Target, a YozE family protein from Streptomyces: MSEWLAAFAGESSAIGDLARDAAADPGWPQGPHELGVFREHVEDQGAVEAALEGLEQAWEQYEVWS

Starting antibody, heavy and light variable domains, each numbered sequentially: VH: DVKLVESGGGLVKLGGSLKLSCAASGFTVSSYIMSWVRQTPEKRLELVAVIMPGSDVTYYPDTVKGRFTISRDNAQNTLYLQMSSLKSEDTALYYCARRGRVNGVLEEYWGQGTTLTVSS VL: DVVMTQTPLSLPVSLGDQASISCRSSQSLVDEDGRTNVHWYLQKPGQSPKLLIYKVSNRASGVPDRFSGSGSGTDFTLKISRVEAEDLGVYFCSQVHGLSMTFGGGTKLEIK

This is the structural model for those sequences.
Amino acid sequence: MSEWLAAFAGESSAIGDLARDAAADPGWPQGPHELGVFREHVEDQGAVEAALEGLEQAWEQYEVWS
Amino acid sequence: DVKLVESGGGLVKLGGSLKLSCAASGFTVSSYIMSWVRQTPEKRLELVAVIMPGSDVTYYPDTVKGRFTISRDNAQNTLYLQMSSLKSEDTALYYCARRGRVNGVLEEYWGQGTTLTVSS
Amino acid sequence: DVVMTQTPLSLPVSLGDQASISCRSSQSLVDEDGRTNVHWYLQKPGQSPKLLIYKVSNRASGVPDRFSGSGSGTDFTLKISRVEAEDLGVYFCSQVHGLSMTFGGGTKLEIK
Repeated sequence: MSEWLAAFAGESSAIGDLARDAAADPGWPQGPHELGVFREHVEDQGAVEAALEGLEQAWEQYEVWS
Repeated sequence: DVKLVESGGGLVKLGGSLKLSCAASGFTVSSYIMSWVRQTPEKRLELVAVIMPGSDVTYYPDTVKGRFTISRDNAQNTLYLQMSSLKSEDTALYYCARRGRVNGVLEEYWGQGTTLTVSS
Repeated sequence: DVVMTQTPLSLPVSLGDQASISCRSSQSLVDEDGRTNVHWYLQKPGQSPKLLIYKVSNRASGVPDRFSGSGSGTDFTLKISRVEAEDLGVYFCSQVHGLSMTFGGGTKLEIK
């Protein structure tokens, strides 16, 4: 997920914002995870609905492509 | 019904350019992961481009990076592959493909392919 | 790049036999989230490839239950419990890492 999300760091979008935030976040979850771990982390940082929707879209694309 | 029809293949000289089209029906191109996969004369399969839904995130293997560009036209519901600086090793049958989840199950649809031949 | 090596290159069978096709990767295919992104395709003569098995062991829509996939780490297997005439063709394994996808060289399933 995290490596895959990095591919969006150049995008002007909610997924792009999330990718840039994740790259700059030393507390970003590491190791084997499910969507819920990433979602909880982003919620704990005060994310708005658009950021949560971006995470869910990125996760679905990762699950479908991979 | 999902349908993918590739076109625009032909005979091109070394260093030439060509644009392939993939006309889609039964779904919206921008809503699915779309890709181009080629099959060489030796029958090997190679991914040459992928584009993510709703964004311009793309990937190309090093063999074509900088020479090939995947794009889509949402109004025409068509996927494209712009190819330039063509080499003999680009000779192949080019398929477009759609990958997506339907009722929780992964599905992948491929067209019939269009042939590119690169000659000196 | 991840290399996928298929064996055998050609697999002659009689109808009704069990068939087994092997795919080996140059490195572990367990990703950072514990997923294993190995897939299997069948290309029948004169047709485009069709997805059979995704993520090691999941059958794609419309795929008969005589097809099964298994494996872990670097070693993966596709099995056909009772080969039918419609199963003949070339089988490819593939792997996905990030946005990258690579394919094995193929295994031709043919009549003995």

Every structure and every binding effect described here is computed by a model; none has been measured in a laboratory.

## Heavy Gly100 and light Gly98

The first candidate carries two substitutions, glycine 100 to serine in heavy CDR-H3 and glycine 98 to aspartate in light CDR-L3. Predicted binding is reduced, so the parent sequence stays as it was. In the parent, heavy Gly100 only grazes target Val64, while light Gly98 lightly touches target Trp4, Trp65 and Ser66. The model does not place either new side chain with confidence, so their contacts cannot be read. A plausible reason is that a charged aspartate suits the neighborhood of two tryptophans poorly, but the pair is tested together and neither change can be blamed alone.

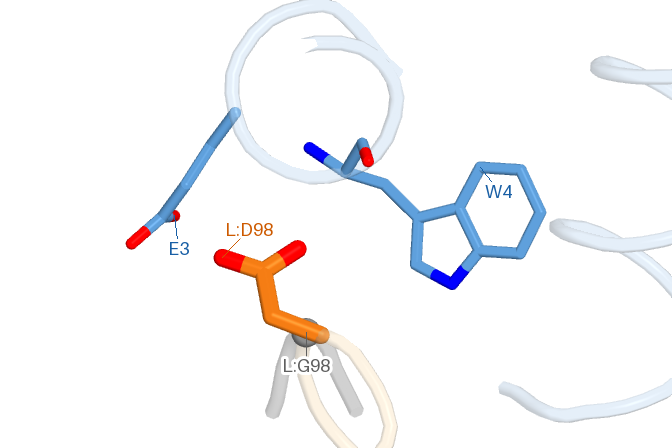
Light glycine 98 to aspartate, laid onto the parent's pose near target Glu3 and Trp4; the old residue is gray, the new one orange and the target blue. Here and below, any dashes link polar atoms that lie close in one sampled model; the description keeps to bonds found in a majority of the models.

## Light Asp33

This candidate makes one substitution in CDR-L1, aspartate 33 to asparagine in the light chain. Predicted binding is essentially unchanged, and the parent sequence is kept. Asp33 hydrogen-bonds to the backbone of target Met1 and to Tyr62, and it lies against both residues. Asn33 keeps both hydrogen bonds and the Tyr62 contact, but rests on target Trp59 instead of Met1. Nearby, light Arg35 loses its hydrogen bond to the backbone of target His33 and its contact with Trp59. The likely reading is that a similar-sized polar side chain can do much the same work here without the negative charge.

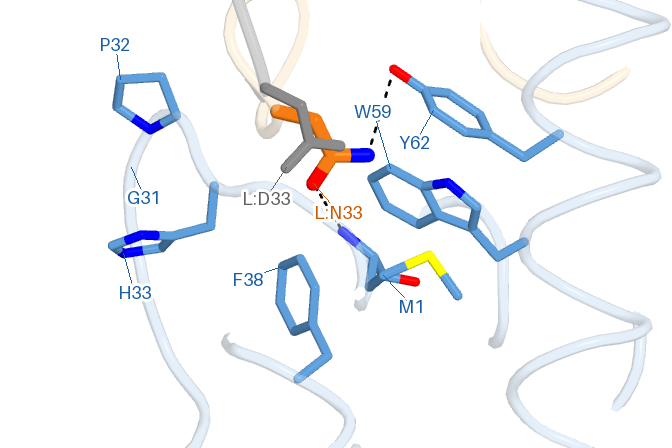
Light aspartate 33 to asparagine, with target Met1, Gly31, Pro32, His33, Phe38, Trp59 and Tyr62.

## Heavy Arg99 and light Arg35

Two arginines are replaced here: arginine 99 to serine in heavy CDR-H3 and arginine 35 to asparagine in light CDR-L1. The candidate strongly underperforms the parent sequence in silico and is set aside. Heavy Arg99 hydrogen-bonds to the backbone of target Val64 and Trp65 and lies along both. Light Arg35 forms salt bridges with target Glu34 and Glu63, hydrogen-bonds to the backbone of His33, and contacts Trp59 and Tyr62. Neither replacement has a dependable modelled position. Both are shorter and uncharged, which probably costs the salt bridges at least, though the two losses cannot be separated.

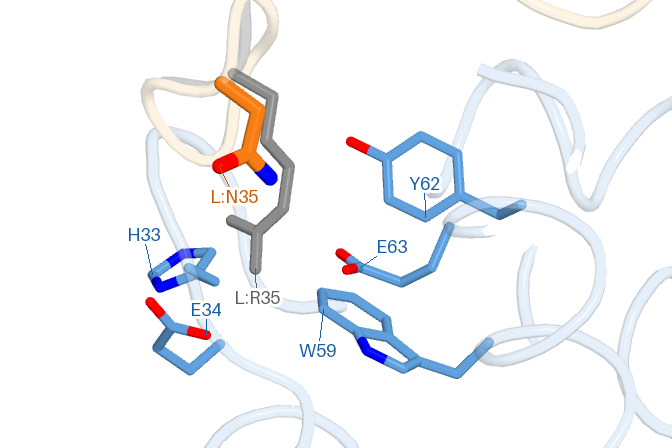
Light arginine 35 to asparagine, laid onto the parent's pose beside target His33, Glu34, Trp59, Tyr62 and Glu63.

## Light Val96 and Gly98

Both substitutions in this candidate fall in light CDR-L3: valine 96 to isoleucine and glycine 98 to valine. Predicted binding is improved, and the pair is carried into a new parent sequence. Position 96 sits against target Trp65 and Ser66 before and after the change. Position 98 changes more: where glycine made only slight contact, Val98 rests against target Glu3 and Trp4, and its backbone hydrogen-bonds to Trp65. Added nonpolar surface beside the tryptophans may explain the gain, but the two changes are not tested apart.

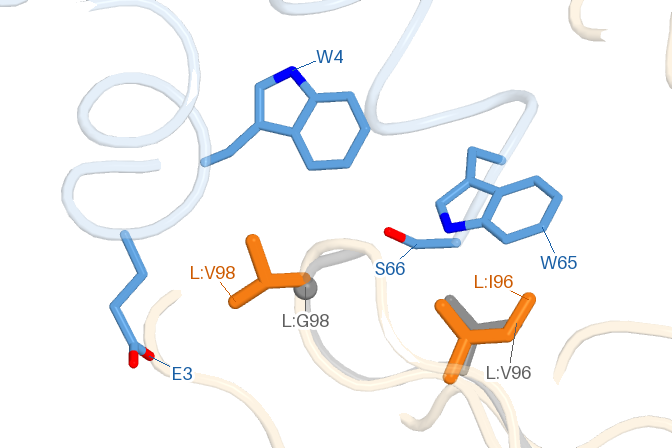
Light valine 96 to isoleucine and glycine 98 to valine, with target Glu3, Trp4, Trp65 and Ser66.

## Heavy Leu106

The single substitution is leucine 106 to tyrosine in heavy CDR-H3. Computed binding goes down sharply, and the parent sequence stands. Leu106 makes a nonpolar contact with target Val64, near the end of the target chain. The model gives no trustworthy placement for Tyr106, so what replaces that contact is unknown. Tyrosine is larger and carries a polar hydroxyl, and one or both features may be poorly accommodated beside this small aliphatic residue.

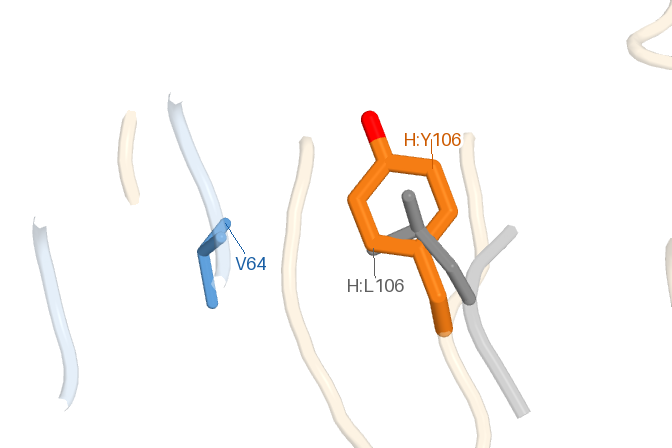
Heavy leucine 106 to tyrosine, near target Val64.

## Heavy Arg101 and light Arg35

This candidate combines arginine 101 to histidine in heavy CDR-H3 with arginine 35 to lysine in light CDR-L1. Predicted binding is greatly reduced, and neither substitution is kept. In the parent, heavy Arg101 forms a salt bridge with target Glu60 and touches Val64, while light Arg35 bridges target Glu34 and Glu63 and lies against Trp59 and Tyr62. Neither new side chain is placed reliably. Histidine is a weaker positive charge than arginine, which may loosen the link to Glu60; lysine keeps its charge, so its share of the loss is harder to judge.

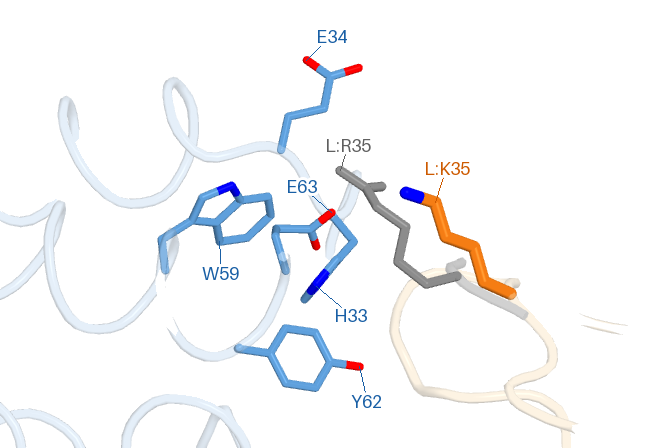
Light arginine 35 to lysine, with target His33, Glu34, Trp59, Tyr62 and Glu63.

## Heavy Pro53 and light Asp33

Here proline 53 to alanine in heavy CDR-H2 joins aspartate 33 to asparagine in light CDR-L1. The candidate outperforms the parent sequence in silico and takes its place. Heavy Pro53 leans on target Gln61; Ala53 instead hydrogen-bonds to Gln61 through its backbone, and neighboring heavy Ile33 gains contact with the same residue. Light Asp33 bonds to the backbone of target Met1 and touches Met1, Phe38 and Tyr62. Asn33 bonds to the backbone of His33 and to Tyr62, and contacts Trp59 and Tyr62. Proline has no backbone hydrogen to donate, so its removal may help, but the two substitutions share the credit.

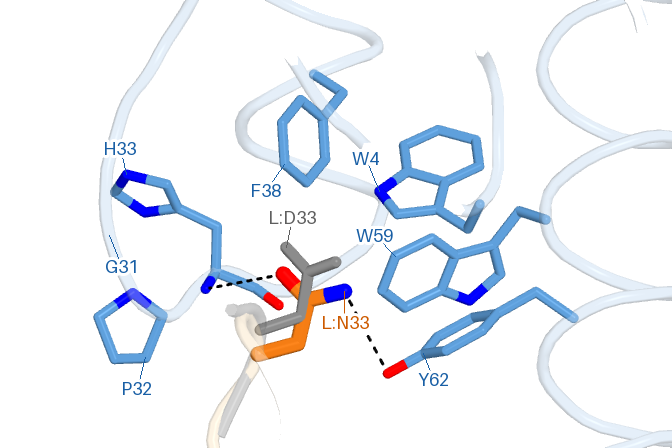
Light aspartate 33 to asparagine, with target Trp4, Gly31, Pro32, His33, Phe38, Trp59 and Tyr62.

## Heavy Leu106 and light Asp31

The substitutions are leucine 106 to glycine in heavy CDR-H3 and aspartate 31 to leucine in light CDR-L1. Computed binding falls by a large margin, leaving the parent sequence in place. Heavy Leu106 contacts target Val64, and light Asp31 both hydrogen-bonds to target Tyr62 and rests against it. Neither replacement is confidently positioned. Glycine has no side chain to cover Val64, and leucine cannot hydrogen-bond to Tyr62 through its side chain; either loss could contribute.

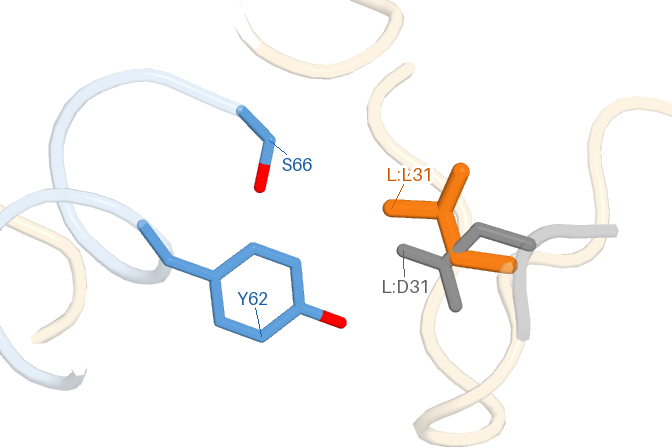
Light aspartate 31 to leucine, laid onto the parent's pose near target Tyr62 and Ser66.

## Heavy Ile33 and light Leu99

This candidate pairs isoleucine 33 to serine in heavy CDR-H1 with leucine 99 to aspartate in light CDR-L3. It falls far below the parent sequence in predicted binding and is not adopted. Heavy Ile33 touches target Gln61, Val64 and Trp65, while light Leu99 contributes a backbone hydrogen bond to Trp65. The model is unsure where both new residues lie. Polar serine and charged aspartate probably fit this largely nonpolar corner badly, though their effects remain combined.

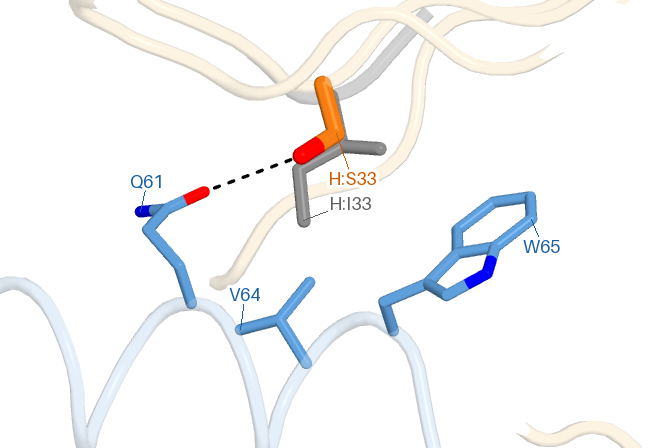
Heavy isoleucine 33 to serine, with target Gln61, Val64 and Trp65.

## Light Asn33

One substitution is made, asparagine 33 to arginine in light CDR-L1. Predicted binding is reduced, and asparagine remains in the parent sequence. Asn33 hydrogen-bonds to the backbone of target His33 and to Tyr62, resting on Trp59 and Tyr62. Arg33 reaches Glu63 with a salt bridge and bonds to the backbone of Trp59, still touching Trp59 and Tyr62. Yet light Asp31 loses both its hydrogen bond to and its contact with Tyr62, and light Glu32 no longer rests on target Glu3. The larger side chain seems to gain one attraction at its neighbors' expense.

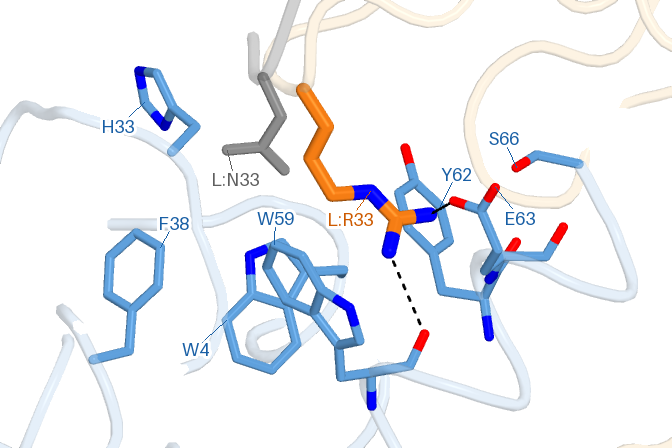
Light asparagine 33 to arginine, with target Trp4, His33, Phe38, Trp59, Tyr62, Glu63 and Ser66.

## Heavy Ser55

The substitution is serine 55 to isoleucine in heavy CDR-H2. Computed binding goes up, and isoleucine enters the new parent sequence. Ser55 only brushes target Glu11, whereas Ile55 lies against both Phe8 and Glu11. Since this is the only change, the improvement belongs to it. The probable cause is nonpolar surface meeting the aromatic ring of Phe8.

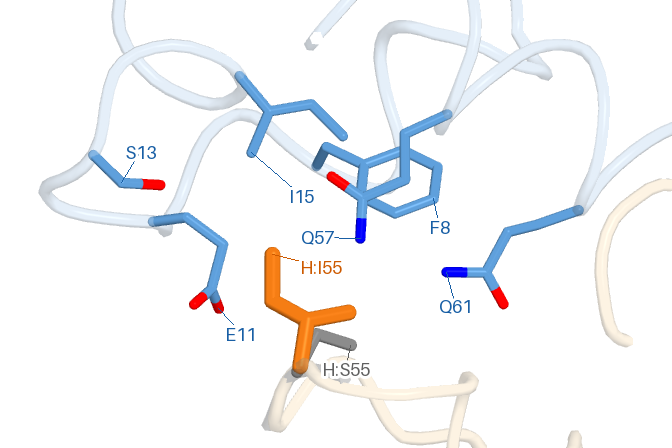
Heavy serine 55 to isoleucine, with target Phe8, Glu11, Ser13, Ile15, Gln57 and Gln61.

## Heavy Ile55 and light Arg35

This candidate combines isoleucine 55 to asparagine in heavy CDR-H2 with arginine 35 to lysine in light CDR-L1. Predicted binding is reduced, so the parent sequence keeps both original residues. Asn55 still touches target Phe8 but loses Glu11, and heavy Met52 also comes away from Phe8. Lys35 keeps the salt bridge to target Glu63 but not the one to Glu34, nor the contact with Trp59. Less nonpolar surface on one side and fewer charge pairs on the other both fit the decline, in unknown proportions.

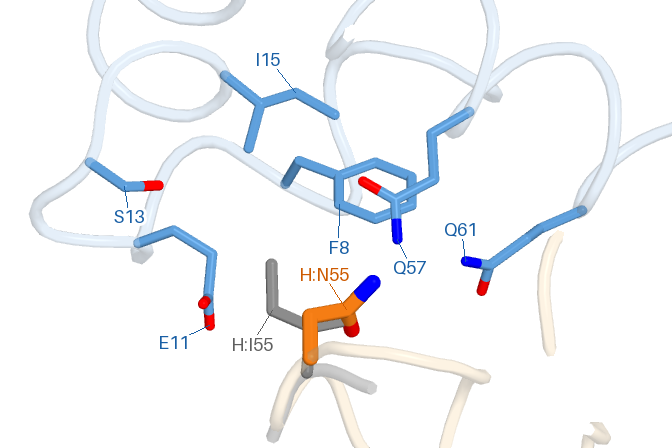
Heavy isoleucine 55 to asparagine, with target Phe8, Glu11, Ser13, Ile15, Gln57 and Gln61.

## Heavy Gly54 and Asp56

Two neighbors in heavy CDR-H2 change, glycine 54 to aspartate and aspartate 56 to serine. The candidate does far worse than the parent sequence in silico and is dropped. Gly54 has no steady contact with the target, and Asp54 merely grazes Gln57; position 56 makes slight contact with Glu11 either way. Elsewhere, heavy Ile55 loses Glu11, and light Asn33 loses its hydrogen bonds to the His33 backbone and Tyr62. These shifts accompany the drop, but the direct contacts do not explain its size.

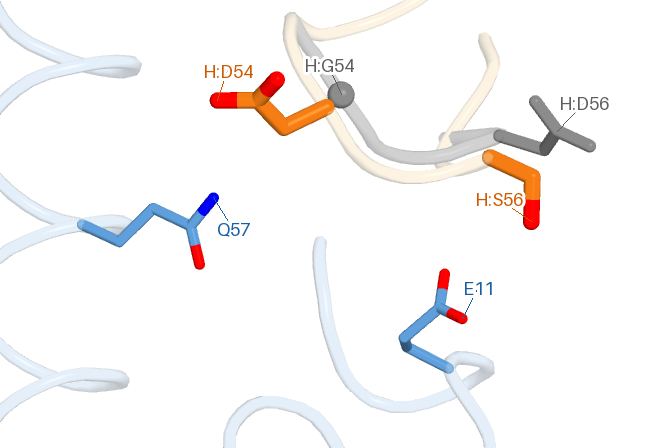
Heavy glycine 54 to aspartate and aspartate 56 to serine, with target Glu11 and Gln57.

## Heavy Ile33

The lone substitution is isoleucine 33 to glutamine in heavy CDR-H1. Predicted binding drops heavily, and isoleucine stays in the parent sequence. Gln33 gains hydrogen bonds to both the side chain and backbone of target Gln61 while still touching Val64 and Trp65. Around it, however, heavy Leu47 leaves Trp65 and heavy Ile55 loses Phe8 and Glu11, even as Met52 picks up Trp4, Ile15 and Trp65. A polar side chain in a mostly nonpolar patch is a likely cost that the new hydrogen bonds do not repay.

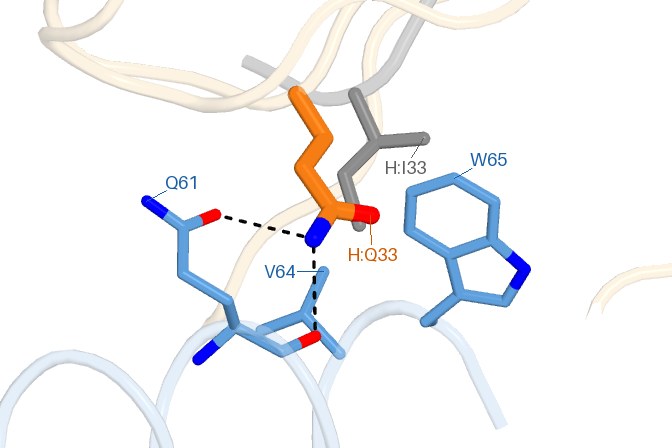
Heavy isoleucine 33 to glutamine, with target Gln61, Val64 and Trp65.

## Light Glu32

This candidate shortens one acid, glutamate 32 to aspartate in light CDR-L1. Predicted binding is about the same, and the parent sequence is retained. Glu32 hydrogen-bonds to the backbone of target Glu3 and touches Ser2 and Glu3. Asp32 bonds to the backbone of Met1 and Glu3 and to Ser2, and its own backbone bonds to His33. Meanwhile light Asn33 gives up the His33 backbone and Trp59. Both acids remain near the like charge of Glu3, so the exchange may simply balance out.

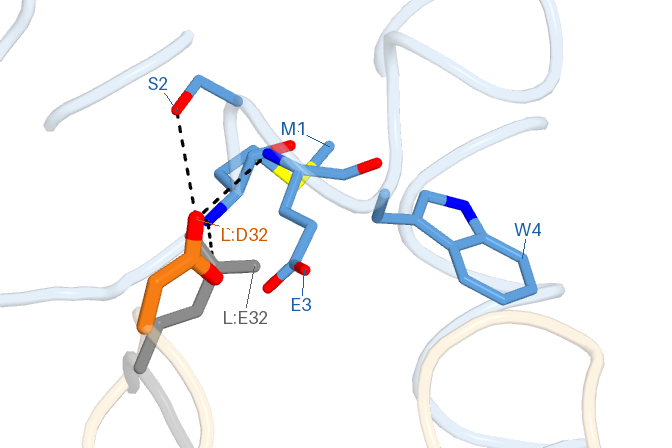
Light glutamate 32 to aspartate, with target Met1, Ser2, Glu3 and Trp4.

## Heavy Val57 and Gly100

The heavy chain receives valine 57 to arginine in CDR-H2 and glycine 100 to lysine in CDR-H3. Computed binding goes down, and neither substitution is carried forward. Arg57 keeps the contacts of Val57 with target Phe8 and Glu11 and adds a hydrogen bond to the backbone of Ala7. Lys100, like Gly100, only skims Val64. Nearby, heavy Ile55 loses Glu11, Arg101 trades Val64 for Glu63, and light Asn33 loses its bond to the His33 backbone. Those disturbances may outweigh the added bond, but the pair leaves the source open.

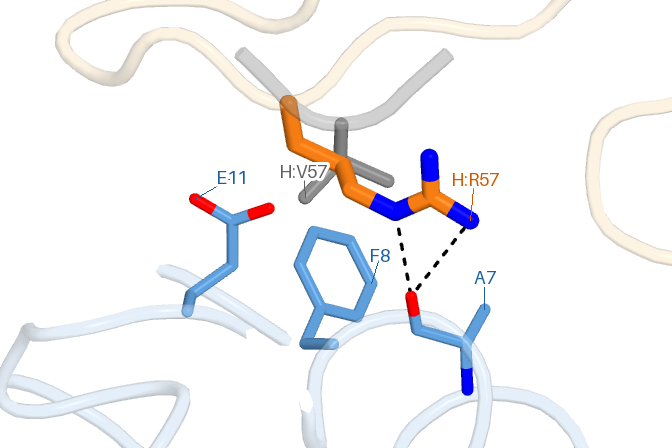
Heavy valine 57 to arginine, with target Ala7, Phe8 and Glu11.

## Heavy Met52 and light Asn33

Methionine 52 to leucine in heavy CDR-H2 is combined with asparagine 33 to glutamine in light CDR-L1. Predicted binding is reduced, and the parent sequence is unchanged. Leu52 touches target Phe8 and Gln61 just as Met52 does. Gln33 keeps the hydrogen bonds to the His33 backbone and Tyr62 and adds contact with His33. The visible losses lie nearby: heavy Leu106 leaves Val64, and light Glu32 gives up Ser2 and its bond to the Glu3 backbone. The contacts at the two edited positions do not themselves account for the decline.

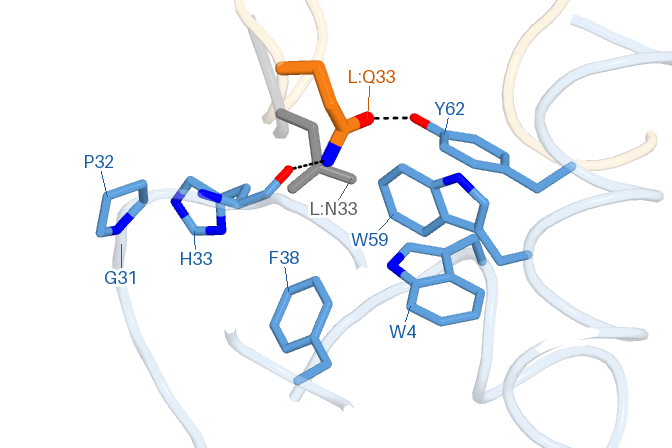
Light asparagine 33 to glutamine, with target Trp4, Gly31, Pro32, His33, Phe38, Trp59 and Tyr62.

## Heavy Val57 and light Arg35

This candidate joins valine 57 to arginine in heavy CDR-H2 with arginine 35 to serine in light CDR-L1. It strongly underperforms the parent sequence in silico, which therefore stands. Arg57 again touches target Phe8 and Glu11 and bonds to the backbone of Ala7. Ser35 is left with only slight contact to Tyr62, losing the salt bridges to Glu34 and Glu63 and the contact with Trp59. The missing charge pairs are a likely contributor, though the two substitutions come together.

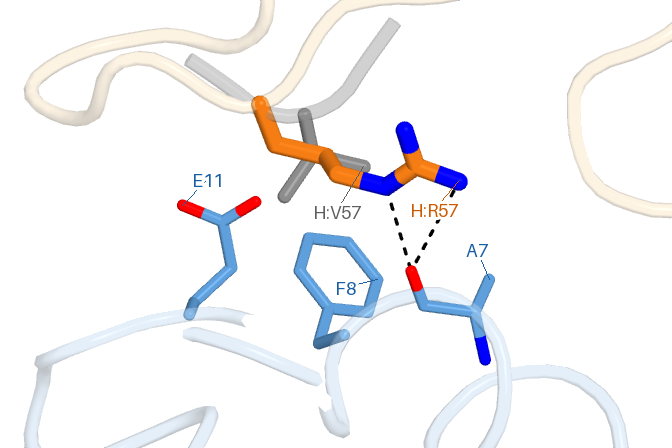
Heavy valine 57 to arginine, with target Ala7, Phe8 and Glu11.

## The best design

The best design is the parent sequence that includes heavy Ala53 and Ile55 and light Asn33, Ile96 and Val98. Its predicted binding is far better than the starting antibody's, and its modelled interface is moderately confident.

Final antibody, heavy and light variable domains: VH: DVKLVESGGGLVKLGGSLKLSCAASGFTVSSYIMSWVRQTPEKRLELVAVIMAGIDVTYYPDTVKGRFTISRDNAQNTLYLQMSSLKSEDTALYYCARRGRVNGVLEEYWGQGTTLTVSS VL: DVVMTQTPLSLPVSLGDQASISCRSSQSLVDENGRTNVHWYLQKPGQSPKLLIYKVSNRASGVPDRFSGSGSGTDFTLKISRVEAEDLGVYFCSQIHVLSMTFGGGTKLEIK

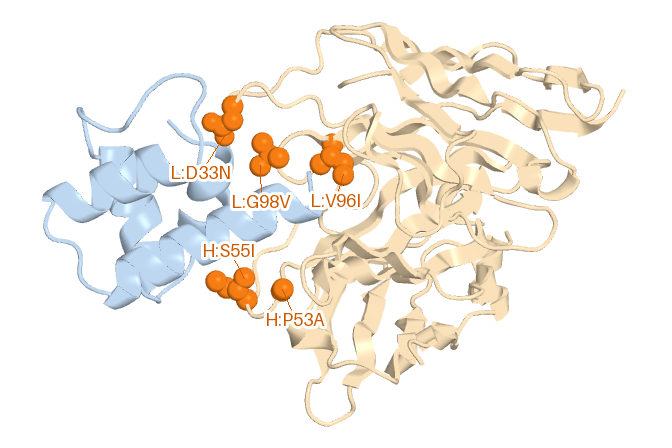
The whole final complex, with the target pale blue, the binder pale orange and the side chains that differ from the start shown as orange spheres.

## What this target wants from a binder

The predictions favor nonpolar side chains around target Val64 and Trp65. Heavy Ile33 and Leu106 have the clearest support, since glutamine at 33 and tyrosine at 106 each bring a large predicted loss alone. Light Ile96 and Val98 appear to extend this surface, but their benefit is known only as a pair. Heavy Ile55 is favored beside target Phe8 and Glu11, where it improves on serine by itself.

The target's acidic residues favor positive partners: heavy Arg101 faces Glu60, and light Arg35 faces Glu34 and Glu63. Every replacement of these arginines lowers predicted binding, but always alongside another change, so their individual weight is uncertain. The same caution covers heavy Arg99, which holds the backbone near the target's end.

At light position 33, a compact polar side chain is favored. Asparagine and aspartate score about alike in the starting antibody, and arginine is worse despite its new salt bridge. Light position 32 accepts either acid.

The predictions advise against polar substitutions in the nonpolar patch, and against judging a change by its new hydrogen bonds alone, because contacts lost nearby can accompany a weaker predicted result. Changing heavy Gly54 and Asp56 together is also disfavored, for reasons the contacts leave unclear.